# Single-residue replacements in a nanobody against an Amycolatopsis YciI family protein

The target was a YciI family protein from Amycolatopsis.

Target sequence: MWYLTIQRWTGDRQKALSELVEDHLAWMAEQLRAGNVLLAGPSADMELGIVVFRAENQAEADELCRADPFVAAGYREFDLIAWDVHQLFGVNASRLPPRTGNSTGPGS

Starting nanobody (VHH), numbered sequentially along the chain: QVQLVESGGGSVQAGGSLRLSCAASGQTLSNLNLGWFRQAPGKEREGVAALLPSFGFTYYADSVKGRFTVSLDNAKNTVYLQMNSLKPEDTALYYCAAAGALSFPKLDPSKYDYWGQGTQVTVSA

Computed backbone of the complex, before any changes:
């Protein structure tokens, strides 16, 4: 099952980074090595963290998010959405066509 | 592999402003930790500013805090350093640098993997 998490800072970001960033980076590296993370990155304004990942169920997904040292220490909070992915565009999804807005079909 | 090219250096009188640019090719800068460094003649290279997009945070050397601002333009794949209220002691060769996203390099030059060639900034009294 796929999950979307949206993470935000709720505590002192500078203090969290100074105290916990090494633990957080280790936690992220483990998730990447385990092959659970499909997509990860900040929002364009850098205020949110967004991760798409797989888990067996919502309880496991919730436990994975809560194991982030920033979350466990109360510096970040998260929303968790179970995502039933109906459409996946293989290679084309990695290089999307130009936006056409009201196009009635594929661009020329 | 990232290629970094700085521009926007030059000569200015004290109190003036300059904006440095660092254009990148080969990789998207928002996927990297970014830094500005400088080296004056006879001195060691020092960190000036860093932008860590994954953490939404910036670092500034105490000597430039409040005067310099680092920013990223994703559409142009370019990082900027806006330098205001320039002083003669800001005179140096300025470098753009990048490091991988799973790192926390801050202002430590030894933690950056990719470097530009530098652009000269000269501030006259």
């Amino acid at each position: 099952m796929w999950y979307l998490t949206i993470q935000r800072w709720t505590g002192d970001r500078q203090k969290a980074l100074s105290e916990l960033v090494e633990d957080h980076l280790a936690w992220m590296a483990e998730q990447l090595r385990a092959g659970n993370v499909l997509l990860a990155g900040p929002s364009a304004d850098m205020e949110l963290g967004i991760v798409v990942f797989r888990a067996e169920n919502q309880a496991e997904a919730d436990e994975l998010c809560r194991a982030d040292p920033f979350v466990a220490a109360g510096y970040r909070e998260f929303d968790l959405i179970a995502w039933d992915v109906h459409q996946l565009f293989g290679v084309n999804a990695s290089r999307l066509p130009p936006r056409t807005g009201n196009s009635t079909g594929p661009g020329s | 592999q990232v290629q970094l090219v700085e521009s926007g250096g030059g000569s200015v009188q004290a109190g003036g402003s300059l904006r440095l640019s660092c254009a990148a090719s080969g990789q998207t800068l928002s996927n990297l930790n970014l830094g500005w460094f400088r080296q004056a003649p006879g001195k060691e290279r020092e960190g000036v500013a860093a932008l860590l997009p994954s953490f939404g945070f910036t670092y500034y050397a105490d000597s430039v805090k409040g005067r310099f601002t680092v920013s990223l333009d994703n559409a142009k794949n370019t990082v900027y350093l806006q330098m205001n209220s320039l002083k003669p002691e800001d005179t140096a060769l300025y470098y753009c640098a990048a490091a991988g996203a799973l790192s926390f390099p801050k202002l430590d030059p030894s933690k950056y993997d990719y470097w530009g060639q530098g652009t000269q900034v000269t501030v006259s009294a």

All structures and binding effects described here were computed, and experiments would be needed to confirm them.

1. The first variant carried L51R in CDR2 of the binder, where Leu51 lay against target Met46. It ranked worse than the starting design, which remained the reference. The variant could not be placed reliably on the target, so no contacts could be assigned to Arg51. A long, charged side chain was probably a poor substitute for leucine beside the nonpolar methionine.

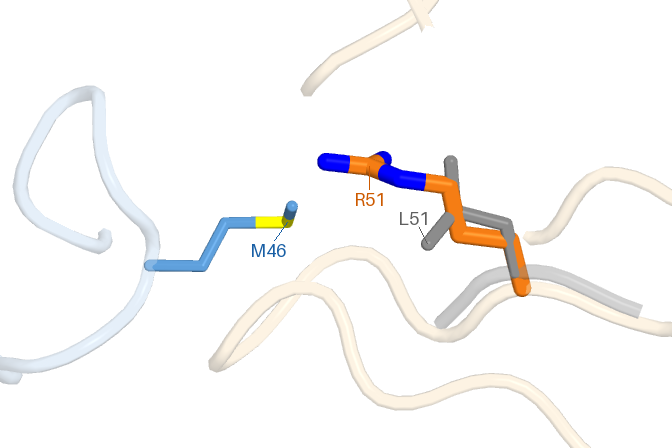
L51R near target Met46, with the variant laid onto the earlier design's pose, the old side chain in gray, the new one in orange and the target in blue. Here and below, any dashes link polar atoms that lie close in one sampled model; the discussion ignores those that don't recur across predictions.

2. F104E replaced a CDR3 phenylalanine that rested on target Leu17 and Val21. The replacement was computed to be unfavorable and was not kept. No well-defined binding arrangement emerged. Both target residues were aliphatic groups on a helical surface, and a carboxylate facing them would presumably have given up water without finding a polar partner there.

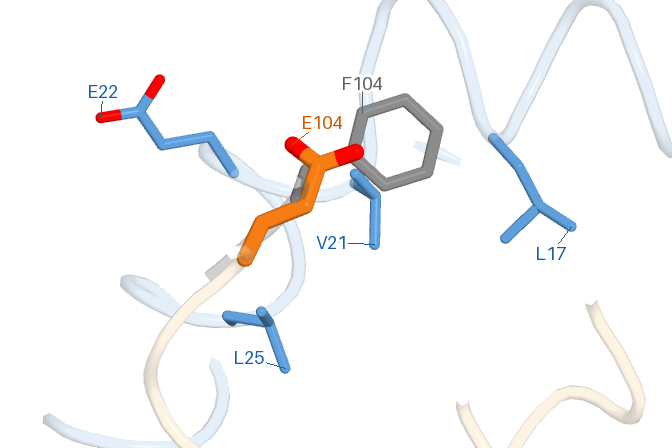
F104E with target Leu17, Val21, Glu22 and Leu25.

3. In CDR2, S54F put a large aromatic ring in place of a serine that only grazed target Pro42. This variant underperformed the reference in silico. Its position on the target was uncertain, leaving the cause open. Although aromatic rings often stack well against proline, this part of the loop may have had too little room for one.

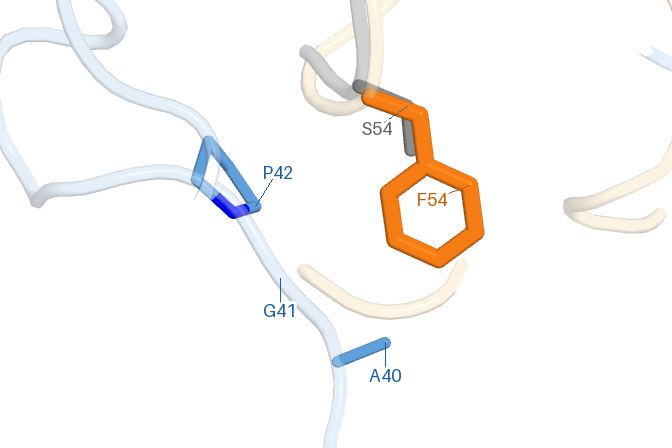
S54F beside target Ala40, Gly41 and Pro42.

4. F55I altered a CDR2 residue whose ring sat among target Leu17, Val21, His24 and Phe70, and whose backbone formed a hydrogen bond with target Arg13. The variant ranked worse, and Phe55 was retained. Modelling gave no dependable complex with Ile55. Because isoleucine is also hydrophobic, the result suggested that this pocket depended on the particular size and flat shape of the phenyl ring.

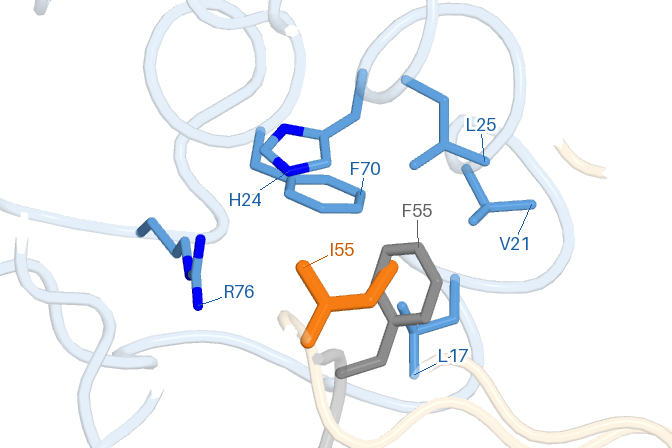
F55I among target Leu17, Val21, His24, Leu25, Phe70 and Arg76.

5. The neighbouring CDR2 residue, Gly56, also made a backbone hydrogen bond to target Arg13, and G56D gave it a short acidic side chain. This variant ranked far better than the starting design and became the reference. Asp56 made only marginal contact with target Met46. The hydrogen bond to Arg13 was no longer seen and no salt bridge took its place, so the contacts did not explain the large gain. Aspartate is less flexible than glycine and is common in turns, and it may have steadied CDR2 in a shape that suited the flanking Phe55 and Phe57.

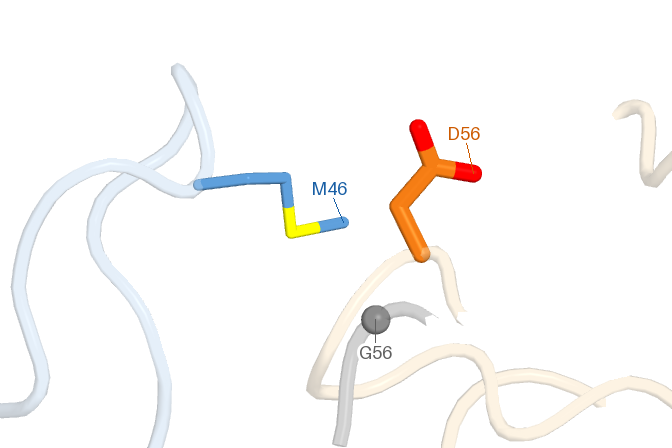
G56D near target Met46, with the earlier binder laid onto the variant's pose.

6. On the G56D background, S103G removed the side chain of a CDR3 serine that lightly brushed target Leu25. The computed effect was unfavorable, and the serine stayed. Gly103 was similarly peripheral to Leu25, while binder Phe57 picked up a contact with target Ser18. Neither observation accounted for the loss, which could have reflected added flexibility between binder Leu102 and Phe104.

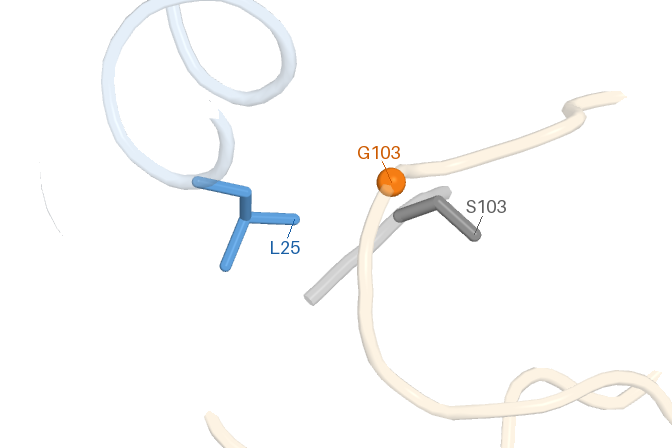
S103G with target Leu25.

7. F57W enlarged a CDR2 aromatic residue that leaned on target Gln14 and Leu17. The reference outperformed this variant in silico. Trp57 kept the contact with Leu17 but met Ser18 instead of Gln14. The bulkier indole apparently sat differently on the helix, and may have matched its surface less closely than the phenyl ring did.

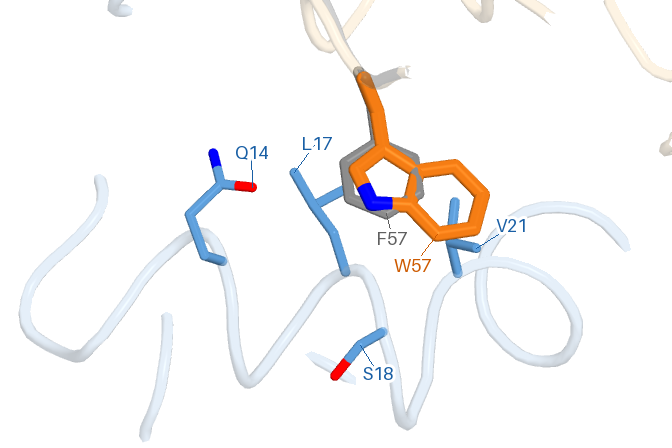
F57W against target Gln14, Leu17, Ser18 and Val21.

8. A101V added bulk to a CDR3 alanine in glancing contact with target Leu25. The variant ranked about level with the reference and was not carried forward. Val101 still scarcely reached Leu25, although binder Phe104 made a contact with target Val21 that the current reference lacked. Position 101 seemed to lie at the rim of the interface, where a somewhat larger nonpolar group was tolerated without benefit.

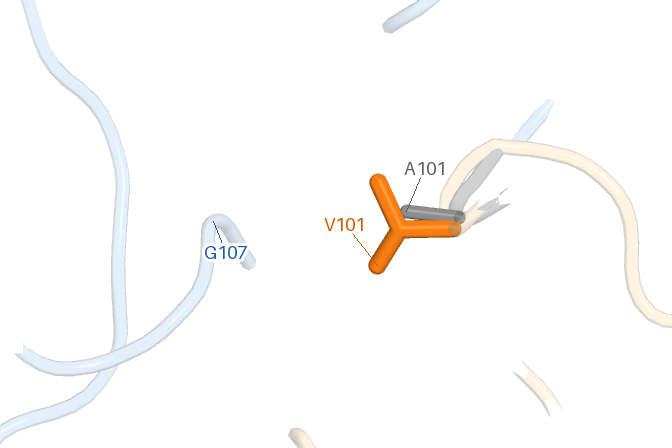
A101V with target Gly107.

9. F57V exchanged the ring that contacted target Gln14 and Leu17 for a small, branched side chain. It was computed to be unfavorable, leaving the reference unchanged. Val57 reached only Leu17, and a salt bridge that appeared between binder Lys106 and target Glu22 evidently did not compensate. Together with F57W, this pointed to a preference for a side chain of phenylalanine's dimensions over either a larger or a smaller one.

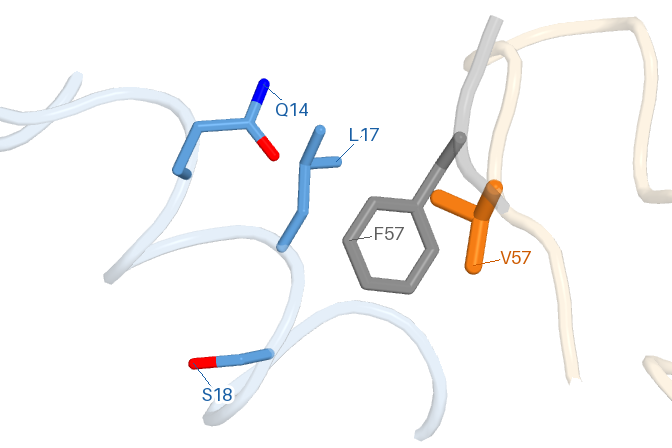
F57V with target Gln14, Leu17 and Ser18.

10. In CDR1, N33G removed the side chain of an asparagine that had no persistent contact with the target. The variant outperformed the reference in silico, and N33G+G56D was carried forward. Gly33 did not engage the target either, but binder Phe57 gained a contact with target Ser18. The benefit was therefore probably indirect, perhaps from giving the adjacent loops room to settle. The Ser18 contact was not a sufficient explanation, since it had also appeared with the unfavorable S103G.

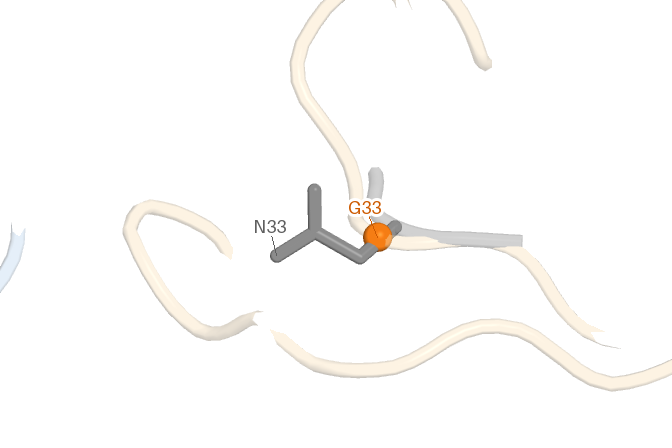
N33G, with no target residue close enough to be drawn.

11. F57V was next made in the N33G+G56D reference, in which Phe57 lay across target Leu17 and Ser18. The variant ranked worse and was set aside. Val57 held on to Leu17 but lost Ser18. As on the earlier background, valine appeared too short to cover the stretch of helix spanned by the ring.

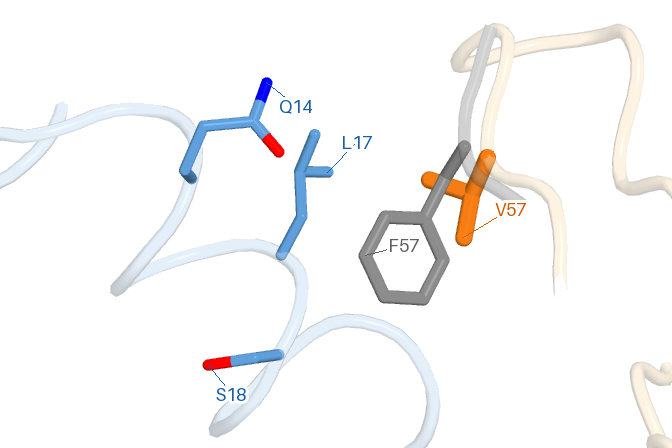
F57V in the N33G+G56D background, with target Gln14, Leu17 and Ser18.

12. L102D introduced a negative charge at a CDR3 leucine that nestled against target Met28, Ala29 and Leu32. In silico, the variant underperformed, so Leu102 was kept. Asp102 remained in contact with Ala29 alone. Aspartate is branched like leucine but shorter and strongly hydrated, and the likely cost was the lost burial of Met28 and Leu32, together with a charge left beside a nonpolar helix face.

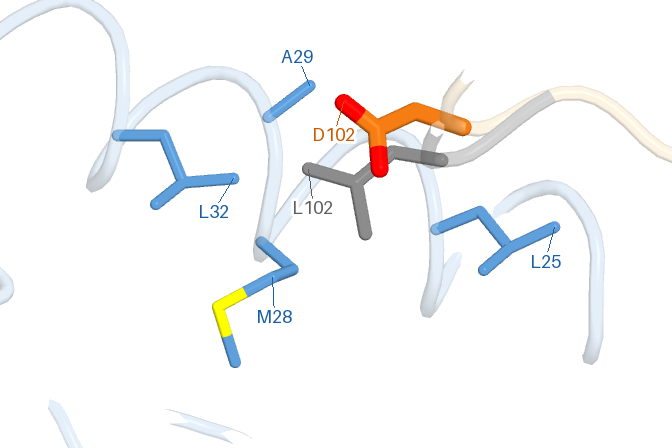
L102D facing target Leu25, Met28, Ala29 and Leu32.

13. K106R conserved the positive charge of a CDR3 lysine that formed a salt bridge with target Glu22. The replacement was computed to be favorable, making N33G+G56D+K106R the reference. Arg106 preserved the salt bridge and added a hydrogen bond to the backbone of target Ser18. Its broad guanidinium group offers hydrogen-bond donors in several directions, which plausibly allowed it to engage both sites at once.

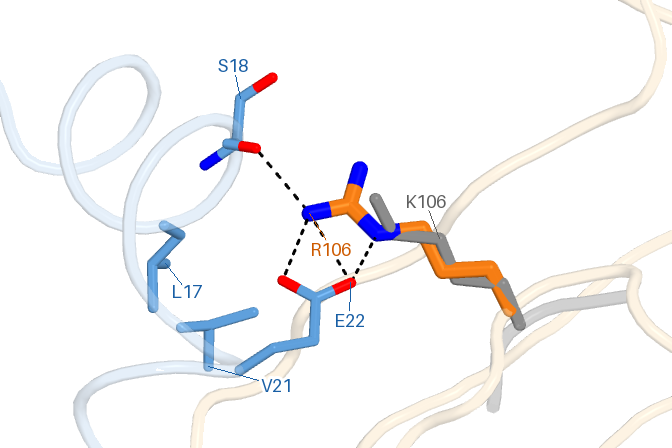
K106R with target Leu17, Ser18, Val21 and Glu22.

14. With Arg106 in place, F57V was applied to a phenylalanine that still covered target Leu17 and Ser18. This time the variant ranked far worse than its reference. Val57 again touched only Leu17, so the preference for phenylalanine held in each background tested. The contacts did not show why the penalty was larger here, though binder Phe57 and Arg106 both met Ser18 and may have supported each other's placement.

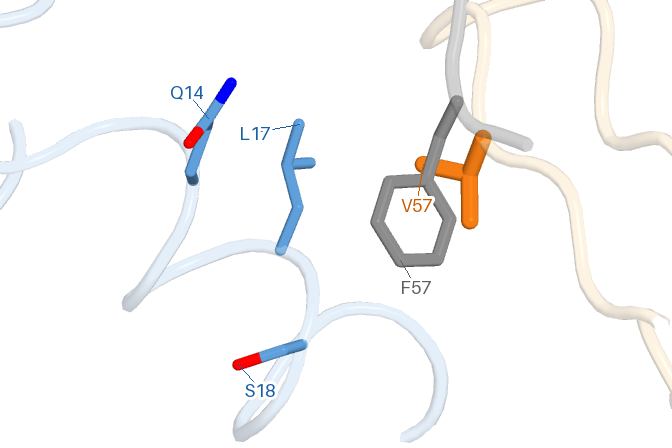
F57V in the N33G+G56D+K106R background, with target Gln14, Leu17 and Ser18.

15. F55W enlarged the CDR2 ring that, in this reference, was surrounded by target Trp9, Leu17, Val21, His24 and Phe70. It was computed to be strongly unfavorable and was not adopted. Trp55 retained all of those neighbours and also reached target Arg76 and Ser108, so a wider set of contacts did not mean better predicted binding. The indole may have crowded the pocket or displaced the loop. Read alongside F55I, the result suggested a site closely fitted to phenylalanine.

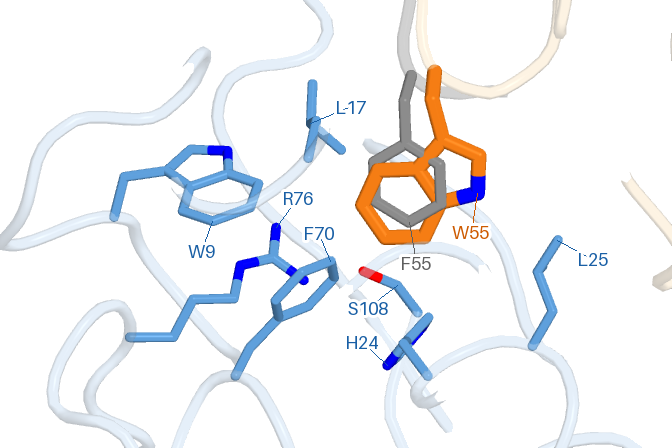
F55W among target Trp9, Leu17, His24, Leu25, Phe70, Arg76 and Ser108.

16. L52F placed an aromatic ring at a CDR2 leucine that only skimmed target Val21 and Leu25. The variant underperformed the reference by a wide margin in silico. No trustworthy placement on the target was obtained. Despite its slight contact, Leu52 may have occupied a confined space where a larger, rigid ring disturbed CDR2 or held it away from the helical surface.

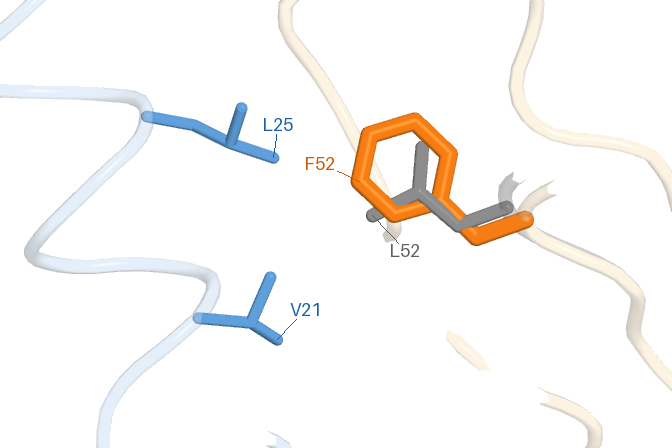
L52F near target Val21 and Leu25.

The best design overall was variant 13, N33G+G56D+K106R. It ranked far better than the starting nanobody, and its interface was predicted with confidence.

Final sequence: QVQLVESGGGSVQAGGSLRLSCAASGQTLSNLGLGWFRQAPGKEREGVAALLPSFDFTYYADSVKGRFTVSLDNAKNTVYLQMNSLKPEDTALYYCAAAGALSFPRLDPSKYDYWGQGTQVTVSA

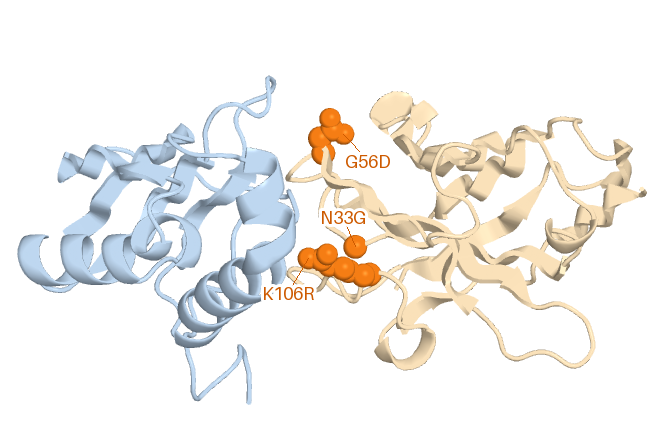
The whole final complex, with the target in pale blue, the binder in pale orange and the replacements N33G+G56D+K106R as orange spheres.

Taken together, the predictions favored a binder that covered the target's largely nonpolar helical surface with closely sized hydrophobic side chains and added a charged contact alongside them. Binder positions 55, 57, 102 and 106 carried the modelled interface. Phenylalanine was preferred at 55, in the pocket formed by target Trp9, Leu17, Val21, His24 and Phe70, and again at 57, across target Leu17 and Ser18. Position 102 was best served by the nonpolar leucine against target Met28, Ala29 and Leu32. At 106, arginine was favored over lysine, pairing with target Glu22 while hydrogen bonding to the Ser18 backbone. Binder Asp56 and Gly33 were also favored despite little or no direct contact, possibly through their effects on loop shape.

The predictions disfavored charges in place of the hydrophobic binder residues Leu51, Leu102 and Phe104, and either tryptophan or a smaller branched side chain in place of Phe55 or Phe57. They also argued against phenylalanine at the lightly contacting positions 52 and 54, and against glycine at 103. Added bulk and added contacts were not in themselves a guide to better predicted binding.